# Designing a nanobody against ClpP

The target is the ATP-dependent Clp protease proteolytic subunit (ClpP) of Streptococcus pyogenes.

Target sequence: MIPVVIEQTSRGERSYDIYSRLLKDRIIMLTGPVEDNMANSVIAQLLFLDAQDNTKDIYLYVNTPGGSVSAGLAIVDTMNFIKADVQTIVMGMAASMGTVIASSGTKGKRFMLPNAEYMIHQPMGGTGGGTQQTDMAIAAEHLLKTRHRLEKILAQNAGKTIKQIHKDAERDYWMSAEETLAYGFIDEIMENNELK

Starting nanobody, numbered sequentially: EVQLVESGGGLVQPGGSLRLSCAASGFKFEYSLMSWVRQAPGKGLEWVATISAGGNWTDYVDSVKGRFTISRDNAKKSLYLQMNSLRAEDTAVYYCAKRASSDIPLGRVYRGQGTLVTVSS

The predicted pose of the binder on its target:
């Protein structure tokens, strides 16, 4: 169910679904589990906005428990591929692949709301519930390579060593907004500081 | 209210050094990314340097890299700009700047009254 909004313009009324209206302002909502359909939608919006005007920032709001590594890396690759800067704003949480996406925003433009949380952990493995012959050695090797790639990205994003990320991500490692800021994954905690 | 008060400007010879300070109040300074911007006589505003709220990321306009260092002291709610090897083209009014977080994507900026730096022999 998608809300519809009405905007008065100099030429009359315009009707939008709420997400189309936000997209007009270069706002993309990355919410829910990271999976192929959601990632393709986010990627299409990134490409669309960059093609419209690559000199204006794109605003990516993140609230996700994570999900598919390949889907999440496709989003991250696209964020780095396009010319427009991508501001990331975490609300609720950025967990697992969500932290990789959120911390991959343009340096200096990575934000977090005061009550949001980050969580890093090692990637979870599995063969995907398959009828495929299980070769656990191949799956384990792929998981190790994937873990190293993700830890390298997180290390670069936080200004930490891969060793430090590896140690911290051995188990679920939750961080408040203040802890996330100190760790190096974000650049500013957002709050309404205006005085009346 | 957000208040930013710059100080430390003055007259200095080429090659000299100055340290600018910015006293901040009216907001959670420790949450906020901070910048220095400057305005040379008859010119528009130029971004100079930025520091993350945690102090672990900084960036500079190319013309000042290696000469200027931005820093902060969150306990004192203060932002600093150490300016070394000053050149005539660094002459400007320097402003401490804070982005209004509630205005993303509109991005309003708060700045103080500025402090004048003049580099001449």
């Amino acid at each position: 169910m998608i809300p519809v909004v009405i905007e008065q313009t100099s030429r009359g009324e315009r009707s939008y679904d709420i997400y189309s209206r936000l997209l007009k302002d270069r706002i993309i909502m990355l919410t829910g589990p990271v999976e192929d359909n959601m990632a393709n939608s986010v990627i299409a919006q990134l490409l669309f906005l960059d093609a419209q005007d690559n000199t204006k920032d794109i605003y990516l709001y993140v609230n996700t428990p994570g999900g598919s590594v390949s889907a999440g890396l496709a989003i991250v690759d696209t964020m780095n591929f396009i010319k427009a800067d991508v501001q990331t704003i975490v609300m609720g949480m950025a967990a697992s692949m969500g932290t990789v996406i959120a911390s991959s925003g343009t340096k200096g433009k990575r934000f977090m709301l005061p009550n949001a949380e980050y969580m890093i952990h090692q990637p979870m493995g599995g063969t995907g519930g398959g009828t495929q012959q299980t070769d656990m050695a191949i799956a384990a090797e792929h998981l190790l390579k994937t873990r190293h790639r993700l830890e390298k990205i997180l290390a670069q994003n936080a200004g930490k060593t891969i060793k430090q990320i590896h140690k911290d991500a051995e188990r679920d490692y939750w961080m408040s907004a203040e802890e996330t800021l100190a760790y190096g994954f974000i650049d500013e905690i957002m709050e309404n500081n205006e005085l009346k | 209210e957000v208040q930013l008060v710059e100080s430390g400007g003055g007259l200095v010879q080429p090659g000299g050094s100055l340290r600018l300070s910015c006293a901040a109040s009216g907001f959670k300074f420790e949450y906020s990314l901070m910048s220095w911007v400057r305005q040379a006589p008859g010119k528009g505003l130029e971004w100079v340097a930025t520091i993350s709220a945690g102090g672990n990321w900084t960036d500079y306009v190319d013309s000042v890299k290696g000469r200027f260092t931005i820093s902060r002291d969150n306990a004192k709610k203060s932002l600093y700009l150490q300016m070394n090897s000053l050149r005539a083209e660094d002459t400007a009014v320097y402003y401490c700047a804070k982005r209004a977080s509630s205005d993303i994507p509109l991005g309003r900026v708060y700045r103080g009254q500025g402090t004048l730096v003049t580099v001449s022999s």

All structures and binding outcomes here are computed predictions, with no experimental measurements behind them.

## Design 1

Problem: Briefly, what does the binder swap Gly54→Tyr do to predicted binding?

Solution: It improves it. In CDR2, glycine only grazes the target's Leu181, whereas tyrosine packs against both Leu181 and Ala182. The ring probably helps by covering this hydrophobic helix surface. This design becomes the current lead.

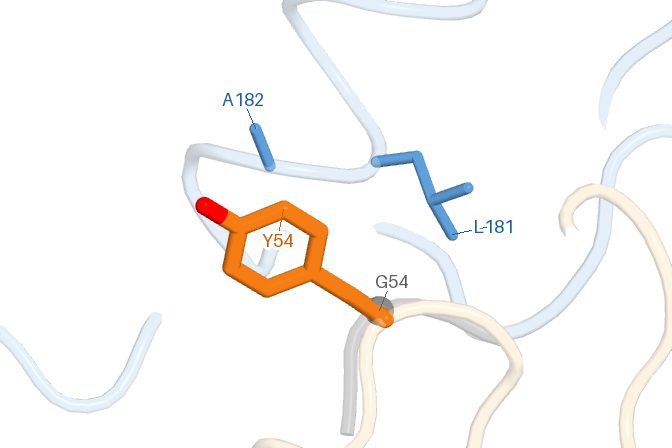
Gly54→Tyr, with the old residue gray, the new one orange, and target Leu181 and Ala182 blue. The close-ups each come from a single predicted structure, whose polar contacts are dashed; some don't hold up in repeat predictions, and the text doesn't count them.

## Design 2

Problem: Is binding preserved in the Trp57→Glu + Pro105→Met variant?

Solution: No, predicted binding is reduced. Glu57 in CDR2 forms a salt bridge with target Lys107 but loses tryptophan's contact with Gly108. In CDR3, Met105 trades a backbone hydrogen bond to target Tyr59 for packing against Asp25 and Ile27, while binder Arg99 and Ile104 also lose contacts. Either swap could be responsible, and neither is kept.

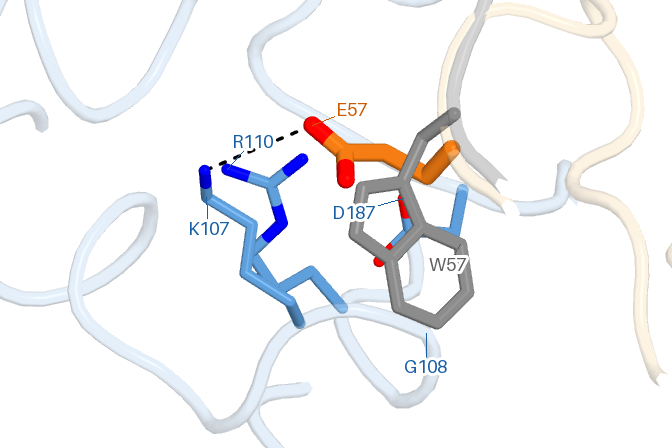
Trp57→Glu beside target Lys107 and Gly108.

## Design 3

Problem: If Lys28→Tyr + Leu33→Lys were made, would binding suffer?

Solution: Yes, predicted binding would suffer badly. In CDR1, Tyr28 still touches target Glu191 but cannot form lysine's salt bridge. Lys33 gains a hydrogen bond to the backbone of target Gly108, yet loses leucine's packing against Glu188. Binder Arg99 also leaves target Phe111. The swaps' separate costs are unknown, and both are dropped.

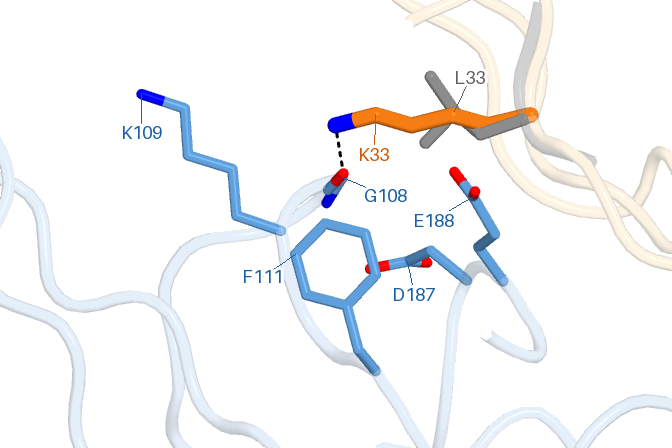
Leu33→Lys near target Gly108, Phe111 and Glu188.

## Design 4

Problem: In short, how does Tyr31→His affect binding?

Solution: It has little predicted effect. Histidine keeps this CDR1 position's packing against target Glu178 and Ile189, plus the backbone hydrogen bond to Ile189. Its other hydrogen bond moves from target Glu178 to Glu191, apparently an even trade. The current lead keeps Tyr31.

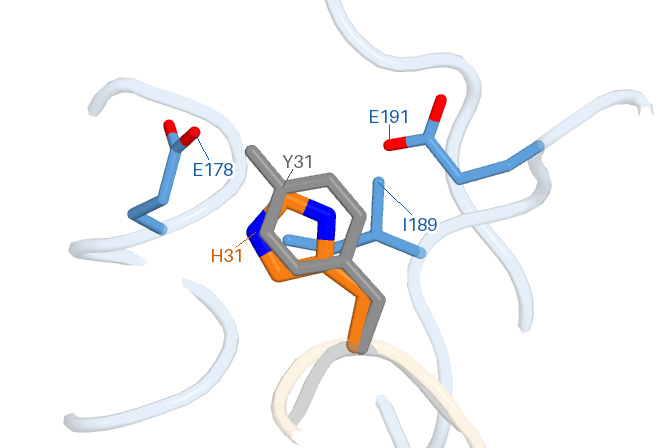
Tyr31→His with target Glu178, Ile189 and Glu191.

## Design 5

Problem: Does the Trp57→Tyr + Ala100→Arg variant preserve binding?

Solution: Predicted binding is preserved and improved. Like tryptophan, Tyr57 rests against target Lys107 and Gly108, and like alanine, Arg100 in CDR3 only skims target Glu194. Binder Arg99 gains contact with target Met190, while binder Ile104 loses target Tyr59. These contacts do not clearly explain the gain. Both swaps enter the current lead.

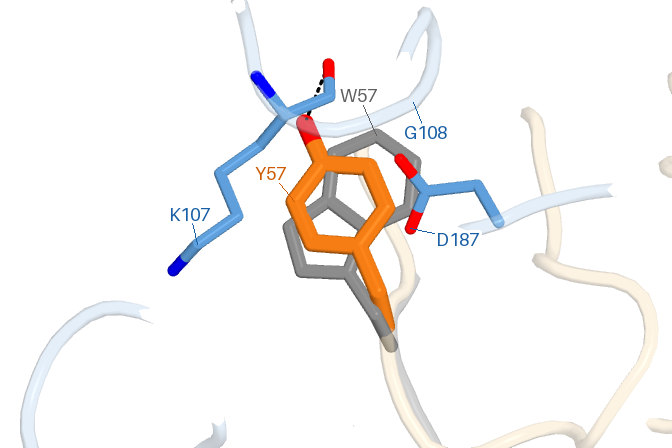
Trp57→Tyr beside target Lys107, Gly108 and Asp187.

## Design 6

Problem: If Ala53→Tyr + Pro105→Val were made, would binding suffer?

Solution: Yes, modelled binding would fall sharply. Ala53 in CDR2 sits against target Leu181 and pairs its backbone with Asp187, while binder Pro105 contacts target Tyr59. The variant cannot be placed reliably, so its contacts are unknown. Tyrosine might crowd the backbone pairing, or losing proline might loosen CDR3. Neither swap stays.

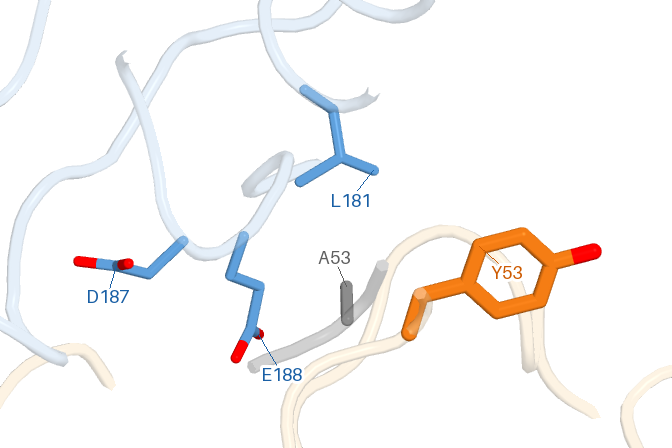
Ala53→Tyr near target Leu181, Asp187 and Glu188.

## Design 7

Problem: Briefly, what does Ser32→His mean for binding?

Solution: Essentially no change is predicted. This CDR1 serine hardly reaches target Glu188, whereas histidine hydrogen-bonds to Glu188, Glu191 and Glu194. However, binder Leu33 loses its backbone bond to target Glu188. That loss, or the cost of stripping water from acidic groups, may cancel the gains. Ser32 stays.

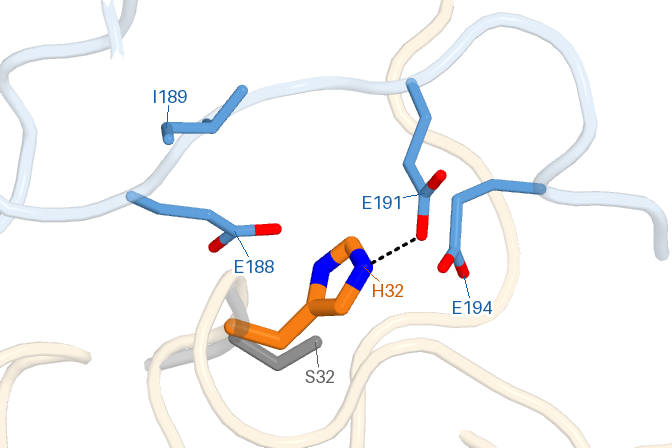
Ser32→His among target Glu188, Glu191 and Glu194.

## Design 8

Problem: Is binding preserved with Asn56→Asp + Arg99→Lys?

Solution: No, it is predicted to weaken. Asp56 in CDR2 brings a negative charge near target Asp187. In CDR3, Lys99 stays positive but loses arginine's salt bridge to target Glu188 and its packing against Met190. The binder also shifts. Repulsion and lost anchoring are both plausible causes, and the current lead stands.

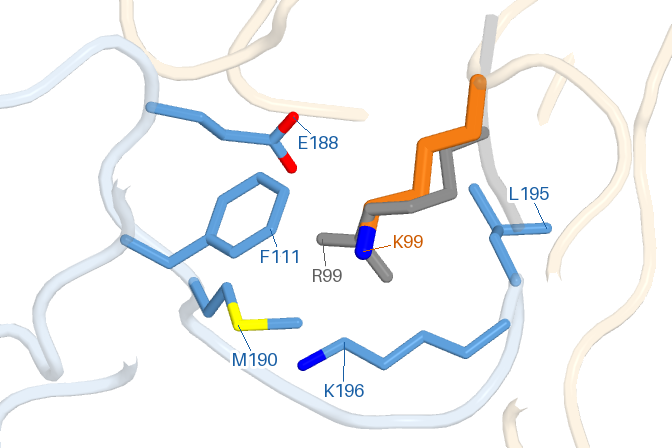
Arg99→Lys with target Phe111, Glu188 and Met190.

## Design 9

Problem: If Tyr57→Glu were made alone, would binding suffer?

Solution: Yes, a large loss is predicted. Glutamate forms a salt bridge with target Lys107 but gives up the ring's packing against Lys107 and Gly108. This suggests that covering the target loop matters more than pairing with its charge. Tyr57 stays.

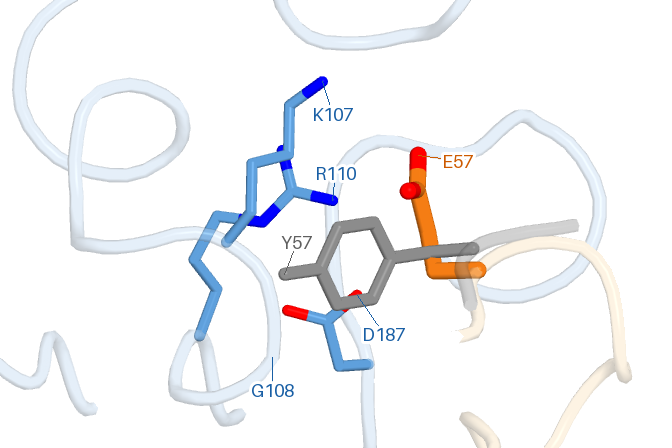
Tyr57→Glu near target Lys107, Gly108 and Asp187.

## Design 10

Problem: In short, how does Tyr57→Asp + Ser101→Asp affect binding?

Solution: It severely impairs predicted binding. The swaps remove the ring lying on target Lys107 and Gly108, and a CDR3 serine that hydrogen-bonds to target Glu194 and the Glu191 backbone. Those glutamates might repel Asp101, but no dependable bound structure emerges to show this. Both swaps are discarded.

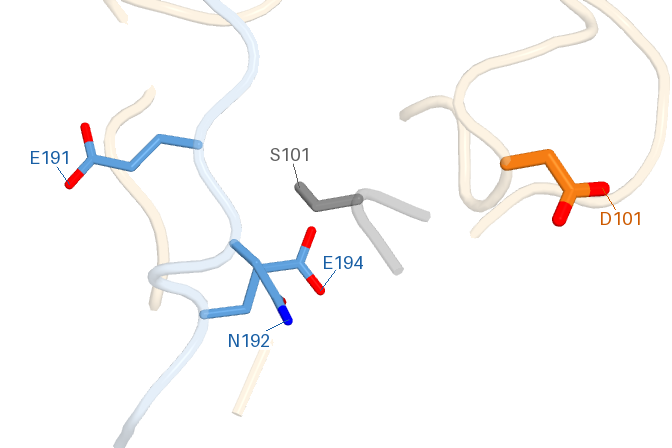
Ser101→Asp, overlaid on the earlier pose, near target Glu191, Asn192 and Glu194.

## Design 11

Problem: Is binding preserved in the Tyr57→Leu + Ser101→Gly variant?

Solution: No, computed binding is reduced. Leu57 reaches target Lys107 but not Gly108, binder Gly101 loses serine's hydrogen bonds, and the binder shifts. Leucine may be a poor substitute for a flat ring, and glycine may make CDR3 too flexible. Neither is carried forward.

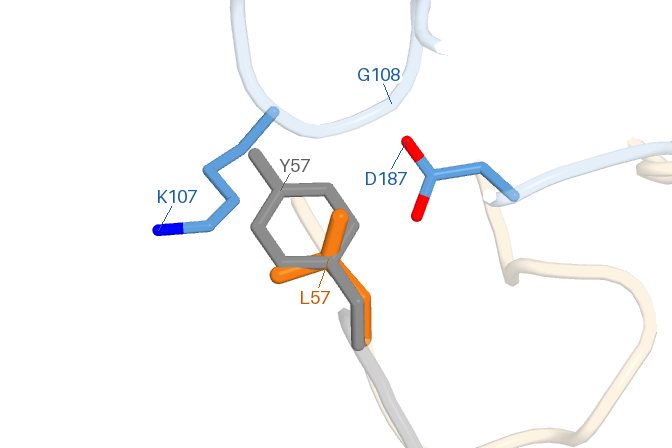
Tyr57→Leu beside target Lys107 and Gly108.

## Design 12

Problem: If Asp103→Phe + Ile104→Pro were made, would binding suffer?

Solution: No, predicted binding would actually improve. In CDR3, Asp103 has no stable partner, but phenylalanine nestles against target Tyr61, Leu113 and Met190. Ile104 only brushes target Tyr61, whereas proline packs against Ile27, Tyr59 and Tyr61. Binder Pro105 now also reaches target Ile89, Phe111 and Met190, although binder Arg99 leaves that methionine.

Together, the swaps appear to seat the loop on a hydrophobic patch formed mainly by the target's strands, with proline perhaps stiffening it. Both join the current lead.

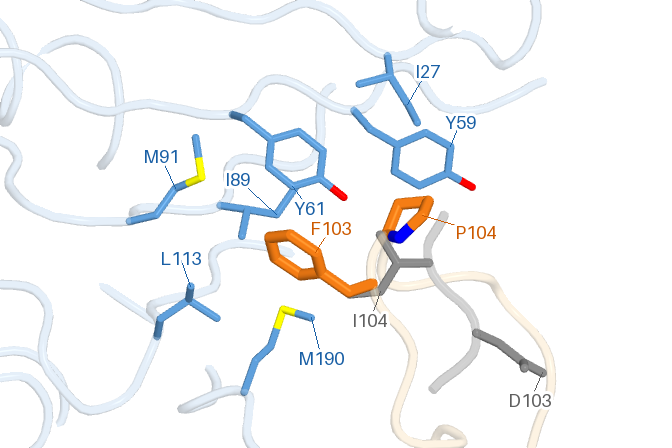
Asp103→Phe + Ile104→Pro, with the old binder overlaid on the new pose, near target Ile27, Tyr59, Tyr61, Leu113 and Met190.

## Design 13

Problem: Briefly, what does Phe27→Tyr do to binding?

Solution: It makes little predicted difference. This CDR1 position loses its contact with Asn193 in the target's tail, and binder Pro104 slips off target Tyr61. Neither contact seems essential. The current lead keeps Phe27.

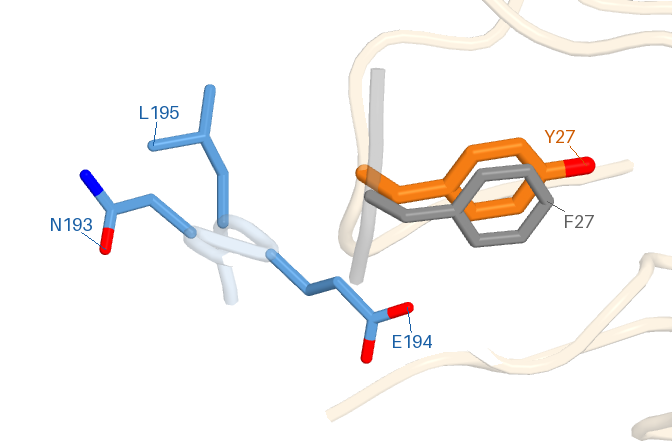
Phe27→Tyr near target Asn193, Glu194 and Leu195.

## Design 14

Problem: Does the Lys28→Thr variant preserve binding?

Solution: Yes, predicted binding is essentially preserved. A hydrogen bond replaces the salt bridge to target Glu191, and binder Pro104 again loses target Tyr61. A neutral polar partner apparently serves this glutamate about as well as a charged one. Lys28 stays.

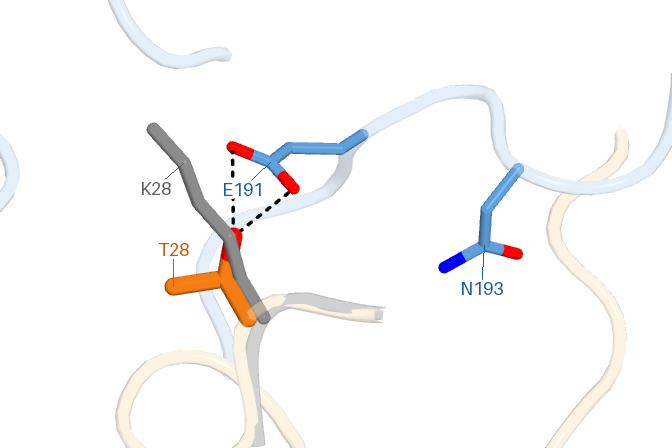
Lys28→Thr with target Glu191 and Asn193.

## Design 15

Problem: If Ser32→Gly + Leu106→Val were made, would binding suffer?

Solution: Yes, predicted binding would drop steeply. Neither position, in CDR1 and CDR3 respectively, makes much contact before or after. Yet binder Leu33 and Ala53 lose their backbone hydrogen bonds to target Glu188 and Asp187, and binder Ser52 loses its packing. Glycine may unsettle the neighbouring backbone, though a role for valine cannot be excluded. Both swaps are dropped.

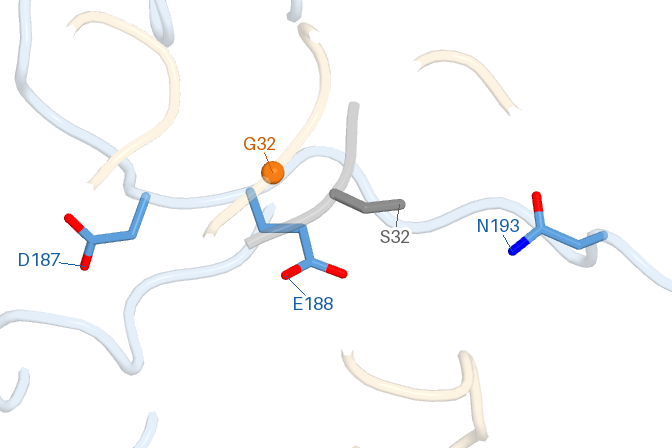
Ser32→Gly near target Asp187, Glu188 and Asn193.

## What this target wants

The best design carries Gly54→Tyr + Trp57→Tyr + Ala100→Arg + Asp103→Phe + Ile104→Pro. Its interface is confidently modelled, and its predicted binding is far better than the starting nanobody's.

Final sequence: EVQLVESGGGLVQPGGSLRLSCAASGFKFEYSLMSWVRQAPGKGLEWVATISAYGNYTDYVDSVKGRFTISRDNAKKSLYLQMNSLRAEDTAVYYCAKRRSSFPPLGRVYRGQGTLVTVSS

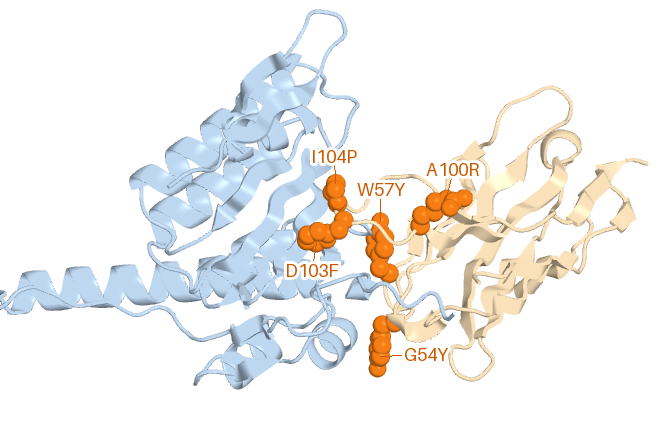
The final complex, with the target pale blue, the binder pale orange and the changed side chains as orange spheres.

The predictions favor a hydrophobic CDR3 tip, with binder Phe103, Pro104 and Pro105 covering the target's strands. In CDR2 they favor aromatic rings, with Tyr54 on target Leu181 and Ala182, and Tyr57 across target Lys107 and Gly108.

They also favor keeping the backbone hydrogen bonds from binder positions 31, 33 and 53 to target Asp187 through Ile189, with tyrosine or histidine at 31, leucine at 33 and a small alanine at 53. Binder Arg99, Ser101 and either lysine or threonine at 28 supply polar partners for the target's glutamates.

The clearest swap to avoid is ring to acid at binder position 57, even for a salt bridge. More tentatively, since the evidence comes from paired swaps, the predictions disfavor acids at binder positions 56 and 101, glycine at 32 and 101, bulk at 53, and replacing Pro105.